A glutamate, next to last in its chain, sat in a loop at the tip of our target, on a surface crowded with other acidic side chains. The target was a CdiI immunity protein domain-containing protein, and facing it was a helical minibinder of 80 residues.

The target sequence: MSLTNQQVTAHEFLKELYDDDYFPDHVLDKGKAILLRLCERIEAERPADLAALYALTEAATEEFNDLEAEFEAAGSEIETVARETISEDFWFVASAYGFADADPEELVAAREW

The starting binder: SEEIRRERLRRNVLRIKRLMPFAEDFKGIVYGYISIILEHLSRGELEEARRYYRELWREIRANGLEPLLEAEDEERRRRQ

Predicted starting complex, target first:
């Protein structure tokens, strides 16, 4: 990882879920990787406006949709706590890269969870 | 597969519907979106269902319904 944003590199992604035995670490690791790759894309592509940002977060949200099956296979699920924690980290990413005016619902609009 | 995605989305929507009985008279718009989503899913129209799922969540947030969902999910988790 060659991320340069200090807020991002210091951030504990999905922390509340890692602290809860209901959520399997190996699936959370994949969720964290999705969010880190989103950050790498934002740094590389430097979205100029909200529409460009939402295209990137849409792709990341689709990857979380794919993770639903892996949560279920491990006896877990993306339920309210996970849904809110993931959404909060999407918001954190947007804010950390200067998109404080992003709509929290647009960041995860593609979700099926 | 897309069929699996539709079934999972249906499950998620039905969980929300099950938790809204006391909101039914007050939150008719939420119930309306649920009905539209389920109809689209029954017709195999995943993308249309996803569009209304986004609107459903906007209404859930606008009406402060997240605590009801959280409480039920926490109780279900304890039983598992």
């Amino acid at each position: 990882m060659s991320l340069t944003n200090q807020q991002v590199t210091a951030h504990e992604f999905l922390k509340e879920l890692y602290d809860d035995d209901y959520f399997p670490d190996h699936v959370l690791d994949k969720g964290k990787a999705i969010l880190l790759r989103l950050c790498e894309r934002i740094e590389a592509e430097r979205p100029a406006d909200l529409a460009a940002l939402y295209a990137l977060t849409e792709a990341a949200t689709e990857e979380f949709n794919d993770l639903e099956a892996e949560f279920e296979a491990a006896g877990s699920e993306i339920e309210t706590v996970a849904r809110e924690t993931i959404s909060e980290d999407f918001w954190f990413v947007a804010s950390a890269y200067g998109f404080a005016d992003a709509d929290p619902e647009e960041l995860v609009a593609a979700r099926e969870w | 597969s897309e069929e699996i995605r539709r079934e999972r989305l249906r499950r998620n929507v039905l969980r929300i519907k099950r938790l809204m009985p006391f909101a039914e008279d007050f939150k008719g718009i939420v119930y309306g979106y649920i009905s539209i989503i389920l109809e689209h899913l029954s017709r195999g129209e995943l993308e249309e269902a996803r569009r209304y799922y986004r609107e459903l969540w906007r209404e859930i947030r606008a009406n402060g319904l997240e605590p009801l969902l959280e409480a039920e999910d926490e109780e279900r988790r304890r039983r598992q």

Every structure and binding outcome here came from computational prediction, and none was measured.

That glutamate was the target's Glu112, and the binder's first and third helices met around it, while the fourth lay along the target's Glu79 and Thr80. Each design was compared with the parent sequence, meaning the best one up to that point. Swapped residues always belong to the binder, and the partners they touch belong to the target.

Let's talk about Leu9→Gln with Arg54→Asn. Leu9 rested against the target's Glu112, while Arg54 formed a salt bridge with Glu106 and leaned on Ala109. The pair hurt predicted binding badly. Gln9 still touched Glu112, but Asn54 made only a hydrogen bond to the Ala109 backbone, and the binder's Arg50 lost its bridge to Glu62. Giving up a positive charge may have been costly, though either swap could have been responsible.

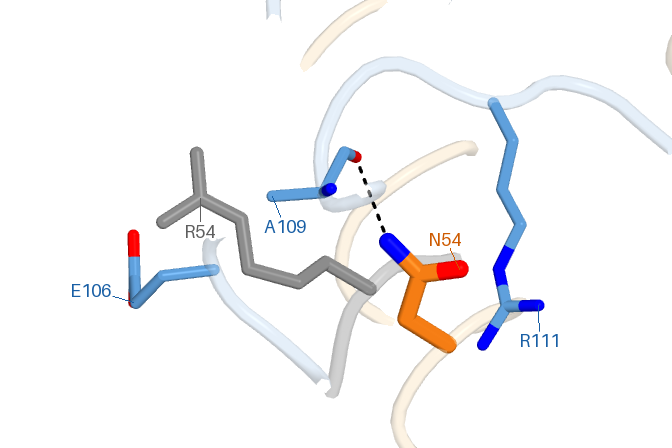
Arg54→Asn near the target's Glu106, Ala109 and Arg111, with the old side chain gray, the new one orange and target residues blue. These views use one predicted model apiece and draw its polar contacts as dashes; a bond that most other predictions lack is treated as absent in the text.

Next came Leu9→Ala with Glu70→Gln. Leu9 lay against Glu112, and Glu70 touched Thr80, close to the like charge of Glu84. The modelled interaction lost much of the parent sequence's strength. Gln70 removed that repulsion and reached Val81, but Ala9 hardly reached Glu112. Both replacements of Leu9 so far had also cost the binder's Arg8 its bridge to Glu72, hinting that a sizeable hydrophobic residue helped position the first helix.

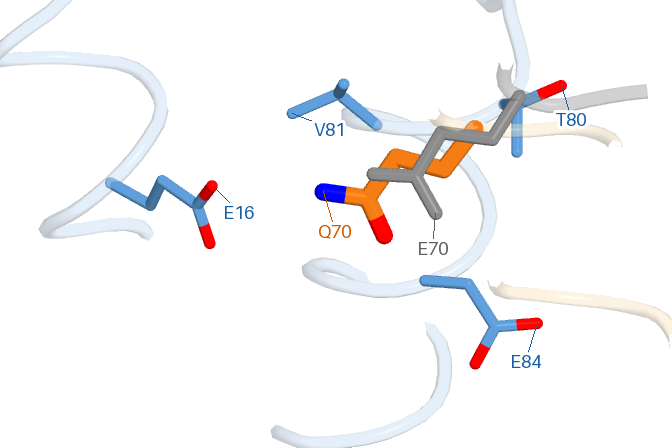
Glu70→Gln beside the target's Glu16, Thr80, Val81 and Glu84.

Another design combined Arg54→Trp and Asp73→His. Arg54 paired with Glu106, and Asp73, although near the acidic Glu79, hydrogen-bonded to Thr80 and its backbone. These swaps left the binder a weaker one in the prediction. Trp54 settled against Glu105 and Ala109, and His73 bonded to Glu79, but the Thr80 hydrogen bonds were gone and both of the binder's bridges to Glu106 went too. The new contacts apparently did not repay those losses.

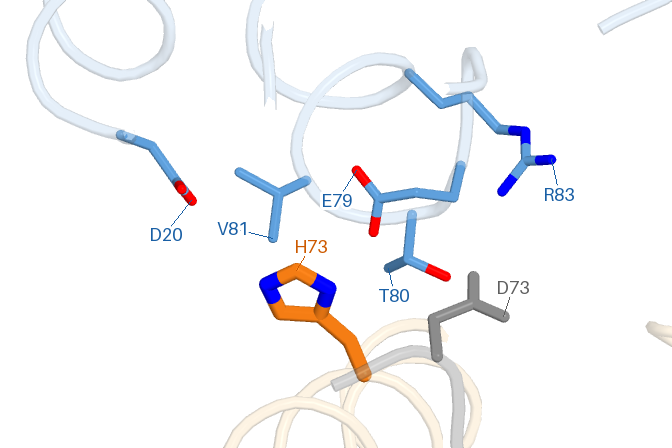
Asp73→His among the target's Asp20, Glu79, Thr80, Val81 and Arg83.

Leu69→Phe and Arg77→Glu both fell in the fourth helix. Leu69 only grazed Thr80, whereas Arg77 bridged to Asp20 and lay across Tyr22 and Glu79. With them, the binder was predicted to bind far less tightly. Phe69 made fuller contact with Thr80, but Glu77 found no lasting partner. An acid facing the target's Asp20 and Glu79 was the likelier culprit.

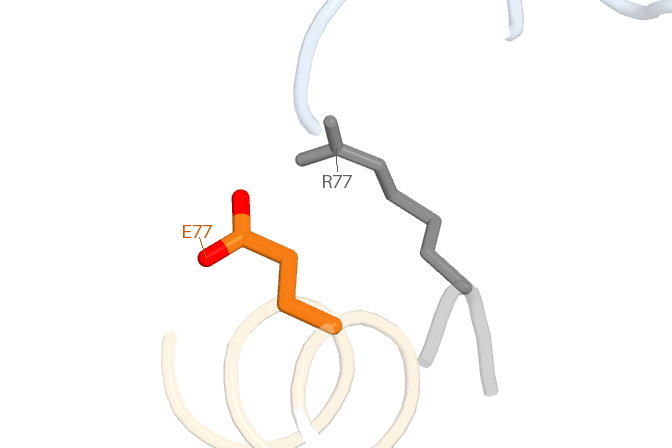
Arg77→Glu, with the old binder laid onto the new pose and no target residue near enough to draw.

Now consider Arg61→Glu with Glu70→Arg. Arg61 was paired with Glu105, and Glu70 sat on Thr80 near Glu84. Together they made little difference to predicted binding, and the parent sequence stayed. Arg70 gained bridges to Glu16 and Glu84, while Glu61 now faced a like charge in Glu105. A gain and a loss may have cancelled.

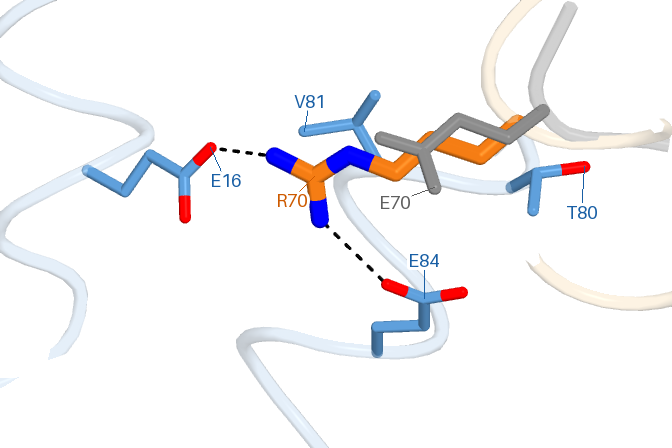
Glu70→Arg with the target's Glu16, Thr80, Val81 and Glu84.

Arg77→Phe, made alone, replaced the side chain that spanned Asp20, Tyr22 and Glu79. The computed interaction lost strength against the parent sequence. Phe77 held no persistent contact, even with Tyr22 nearby, and the binder's Arg76 lost its bridge to the target's Glu77. This pocket seemed to need arginine's charge and reach more than an aromatic ring.

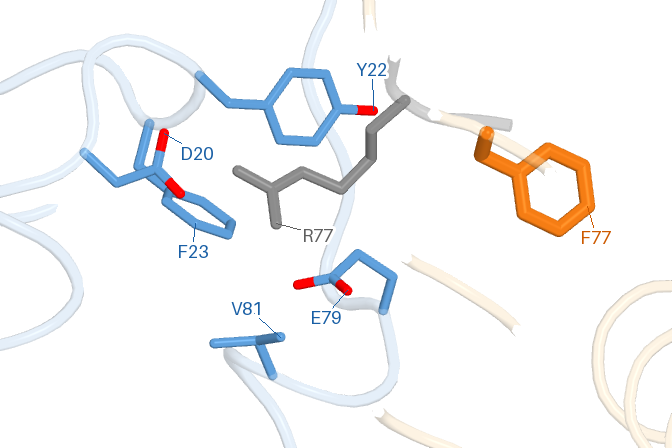
Arg77→Phe near the target's Asp20, Tyr22, Phe23, Glu79 and Val81.

Arg50→Asp came with Arg77→Lys. Arg50 bridged Glu62 and Glu112 and bonded to the Ala110 backbone, and Arg77 held Asp20. The pair left a much weaker predicted binder, which could not be placed reliably on the target. Lysine kept its charge, so suspicion fell mainly on putting an aspartate between two target glutamates.

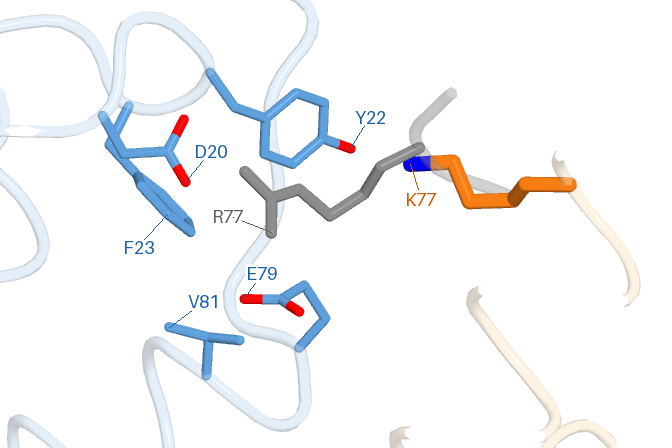
Arg77→Lys, laid onto the earlier design's pose, near the target's Asp20, Tyr22 and Glu79.

Arg8→Met changed a residue that lay over Glu68 and Ala69 and paired with Glu72. With this single swap, the binder was expected to bind far less tightly, and its position became uncertain. Methionine is long and flexible but uncharged, which suggested that the salt bridge mattered greatly.

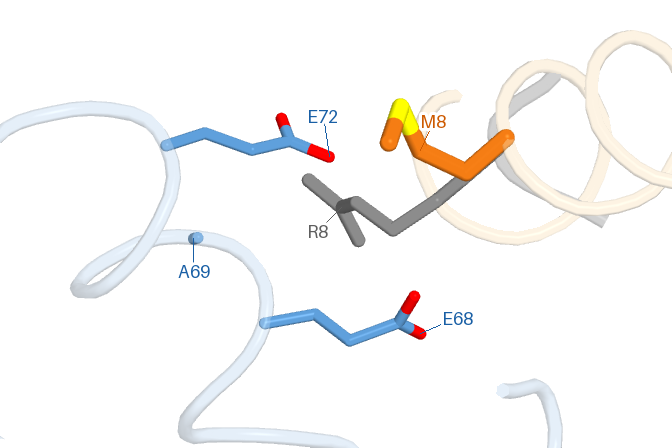
Arg8→Met, laid onto the earlier design's pose, beside the target's Glu68, Ala69 and Glu72.

Let's turn to Arg15→Phe, at a position that bridged to the target's Glu77. It hurt predicted binding. Phe15 merely brushed Thr80, so a charge pair had apparently been traded for a ring with little to rest on.

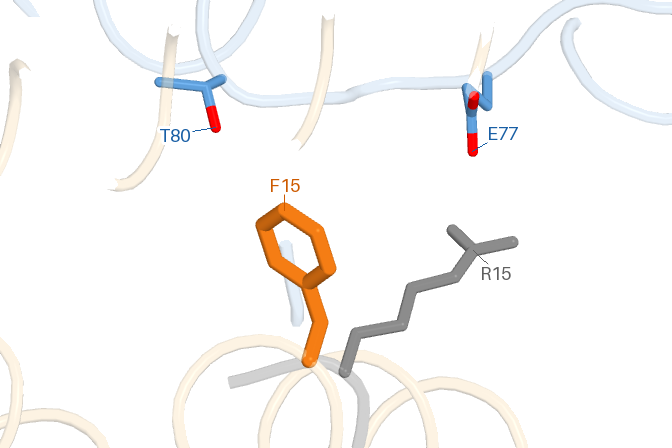
Arg15→Phe near the target's Glu77 and Thr80.

Asn12→Ser and Leu69→Ala shortened two side chains. Asn12 hydrogen-bonded to Glu68 and the Glu112 backbone, while Leu69 skimmed Thr80. The modelled interaction fell far below that of the parent sequence. Ser12 kept the backbone bond and touched Trp113 but lost Glu68, and Ala69 still only skimmed Thr80. The binder's Arg50 and Tyr53 no longer nestled against Glu112, so the fit there may have loosened, through either swap.

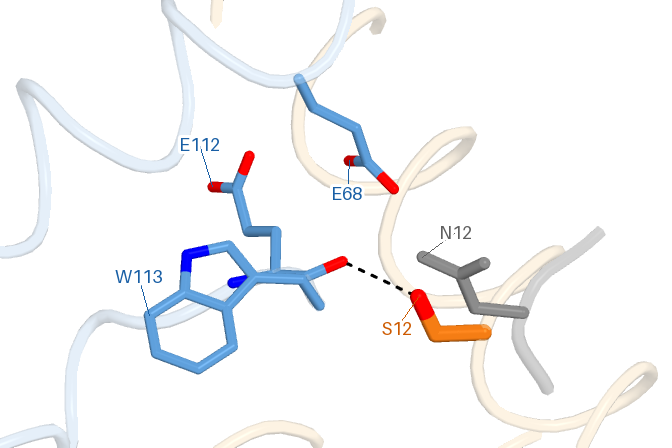
Asn12→Ser with the target's Glu68, Glu112 and Trp113.

Arg8→His with Arg15→Glu replaced the partners of the target's Glu72 and Glu77. This left the binder far weaker in the prediction, with no dependable placement. Histidine is short and mostly neutral, and glutamate would repel the target's Glu77, so the result agreed with the single swaps at these positions.

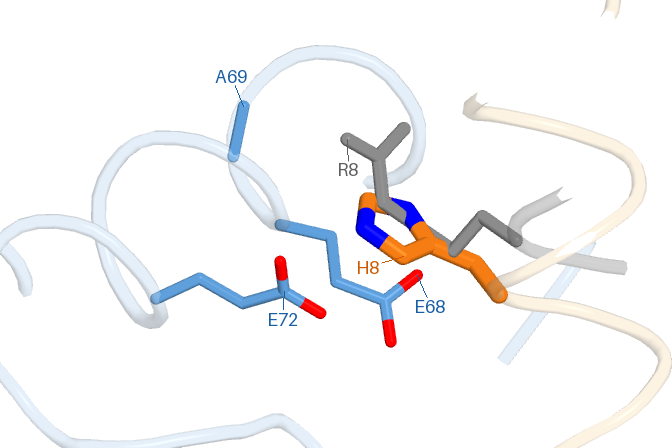
Arg8→His near the target's Glu68, Ala69 and Glu72.

Arg6→Ile and Leu69→Val involved marginal positions, since Arg6 had no regular target contact and Leu69 just reached Thr80. With them, the binder was predicted to bind more tightly, and this became the parent sequence. Ile6 stayed clear of the target, and Val69 lightly touched Thr80 and Arg83. The binder's Gln80 gained a hydrogen bond to the target's Glu77, while its Tyr53 lost one to the Trp113 backbone. These small shifts did not explain the gain, and neither swap was tested alone.

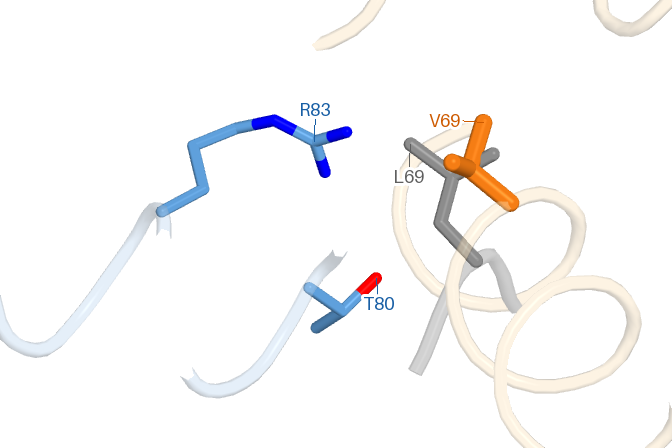
Leu69→Val beside the target's Thr80 and Arg83.

Now take Trp57→Glu. The tryptophan lay against the target's Arg83 and Arg111. The swap severely hurt predicted binding, and no convincing complex emerged. An acid might seem a natural partner for arginines, but they probably favored a broad ring to stack on, and the surrounding surface was acidic.

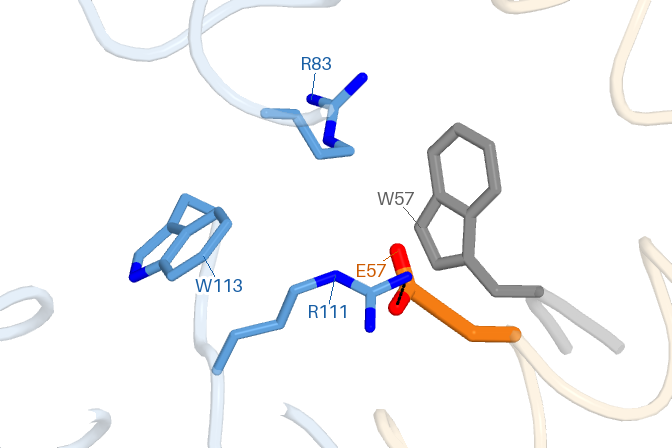
Trp57→Glu near the target's Arg83, Arg111 and Trp113.

Leu9→Ile returned to the leucine resting on Glu112. The predicted interaction gained strength over the parent sequence, and the swap was carried forward alongside Ile6 and Val69. Ile9 touched the same glutamate, and a like-charge approach between the binder's Arg61 and the target's Arg111 disappeared. Isoleucine kept the hydrophobic bulk that alanine and glutamine lacked, and its branching may have fitted better, though the contacts hardly showed why.

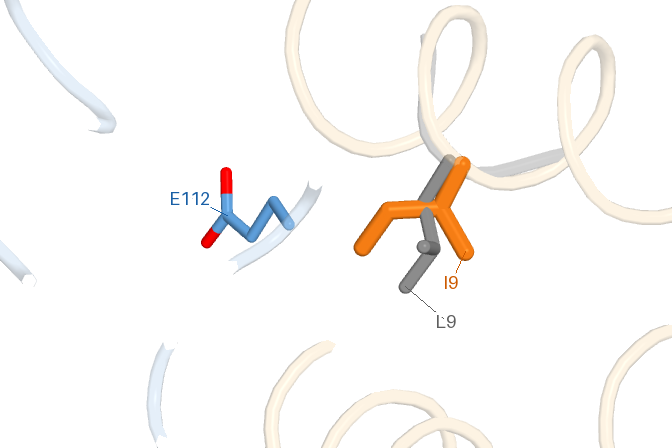
Leu9→Ile against the target's Glu112.

Arg5→Glu was paired with Arg58→Leu. In the current parent sequence, Arg5 bridged to Glu112, and Arg58 to Asp103, Glu105 and Glu106. The swaps left a far weaker predicted binder, with no trustworthy pose. One put an acid beside Glu112 and the other took the counter-charge from an acidic cluster, so either could have done the damage.

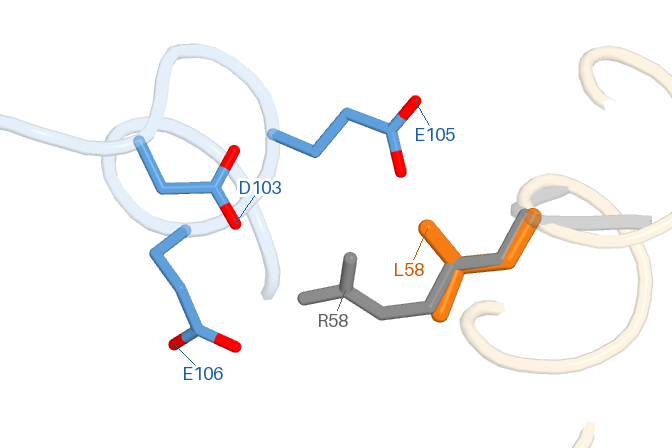
Arg58→Leu, laid onto the earlier design's pose, near the target's Asp103, Glu105 and Glu106.

Arg54→Ile came with Arg61→His. By now Arg54 only leaned on Ala109, while Arg61 still bridged to Glu105. With these swaps, the binder appeared in the model to bind far less tightly. Ile54 touched Glu105 and Ala109, and His61 kept a hydrogen bond to Glu105. The contacts changed little for so large a drop, but losing positive charge over this acidic patch was a plausible cause.

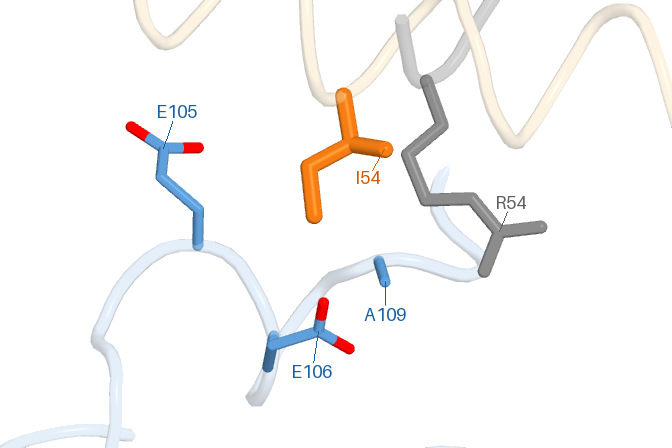
Arg54→Ile with the target's Glu105, Glu106 and Ala109.

Let's talk about Arg5→His, where the arginine lay against Glu112 and paired with it. It left predicted binding about the same, so the parent sequence was kept. His5 touched Asn65 and Glu112 and hydrogen-bonded to Asp66 and Glu112, which probably made up for the salt bridge.

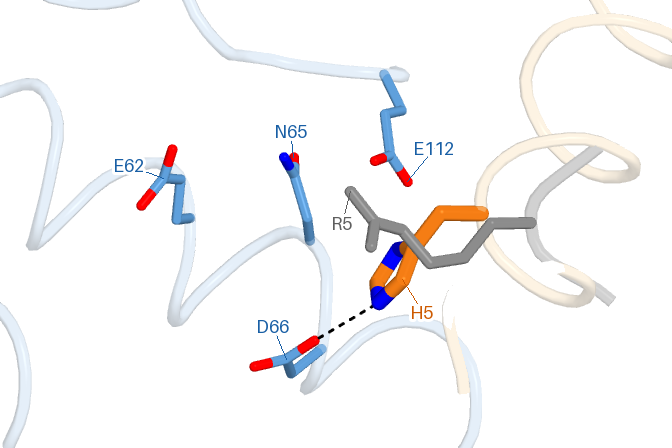
Arg5→His among the target's Glu62, Asn65, Asp66 and Glu112.

The best design therefore carried Arg6→Ile, Leu9→Ile and Leu69→Val. It was predicted to bind far better than the starting binder, with a confidently modelled interface.

Its sequence: SEEIRIERIRRNVLRIKRLMPFAEDFKGIVYGYISIILEHLSRGELEEARRYYRELWREIRANGLEPLVEAEDEERRRRQ

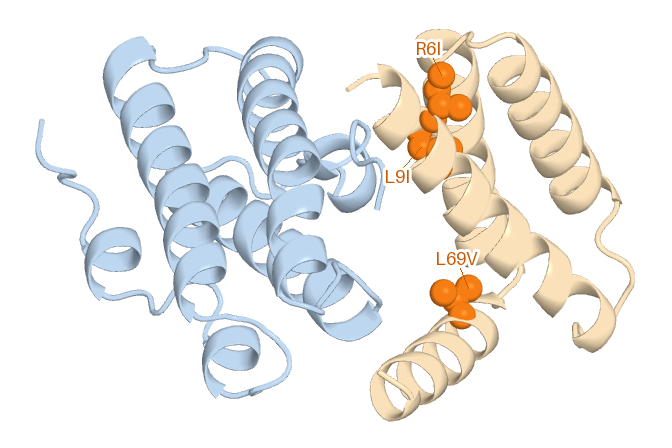
The final complex, with the target pale blue, the binder pale orange and the side chains that differ from the start as orange spheres.

So what did this target want? The predictions favored positive charge spread across its acidic face. The clearest cases were the binder's Arg8, Arg15 and Arg77, facing the target's Glu72, Glu77 and Asp20. Arg50, Arg54 and Arg58 also looked worth keeping, though they were only changed in pairs. Trp57 supplied a flat ring for the target's Arg83 and Arg111. Around Glu112, the predictions favored isoleucine at binder position 9 and accepted arginine or histidine at position 5, while the hydrogen bonds of Asn12, and of Asp73 over at Thr80, seemed useful on less direct evidence.

The predictions generally went against new acids facing the target, uncharged replacements for most interface arginines, and small or polar residues at position 9. The gains came from keeping the charged network intact and adjusting hydrophobic side chains beside it.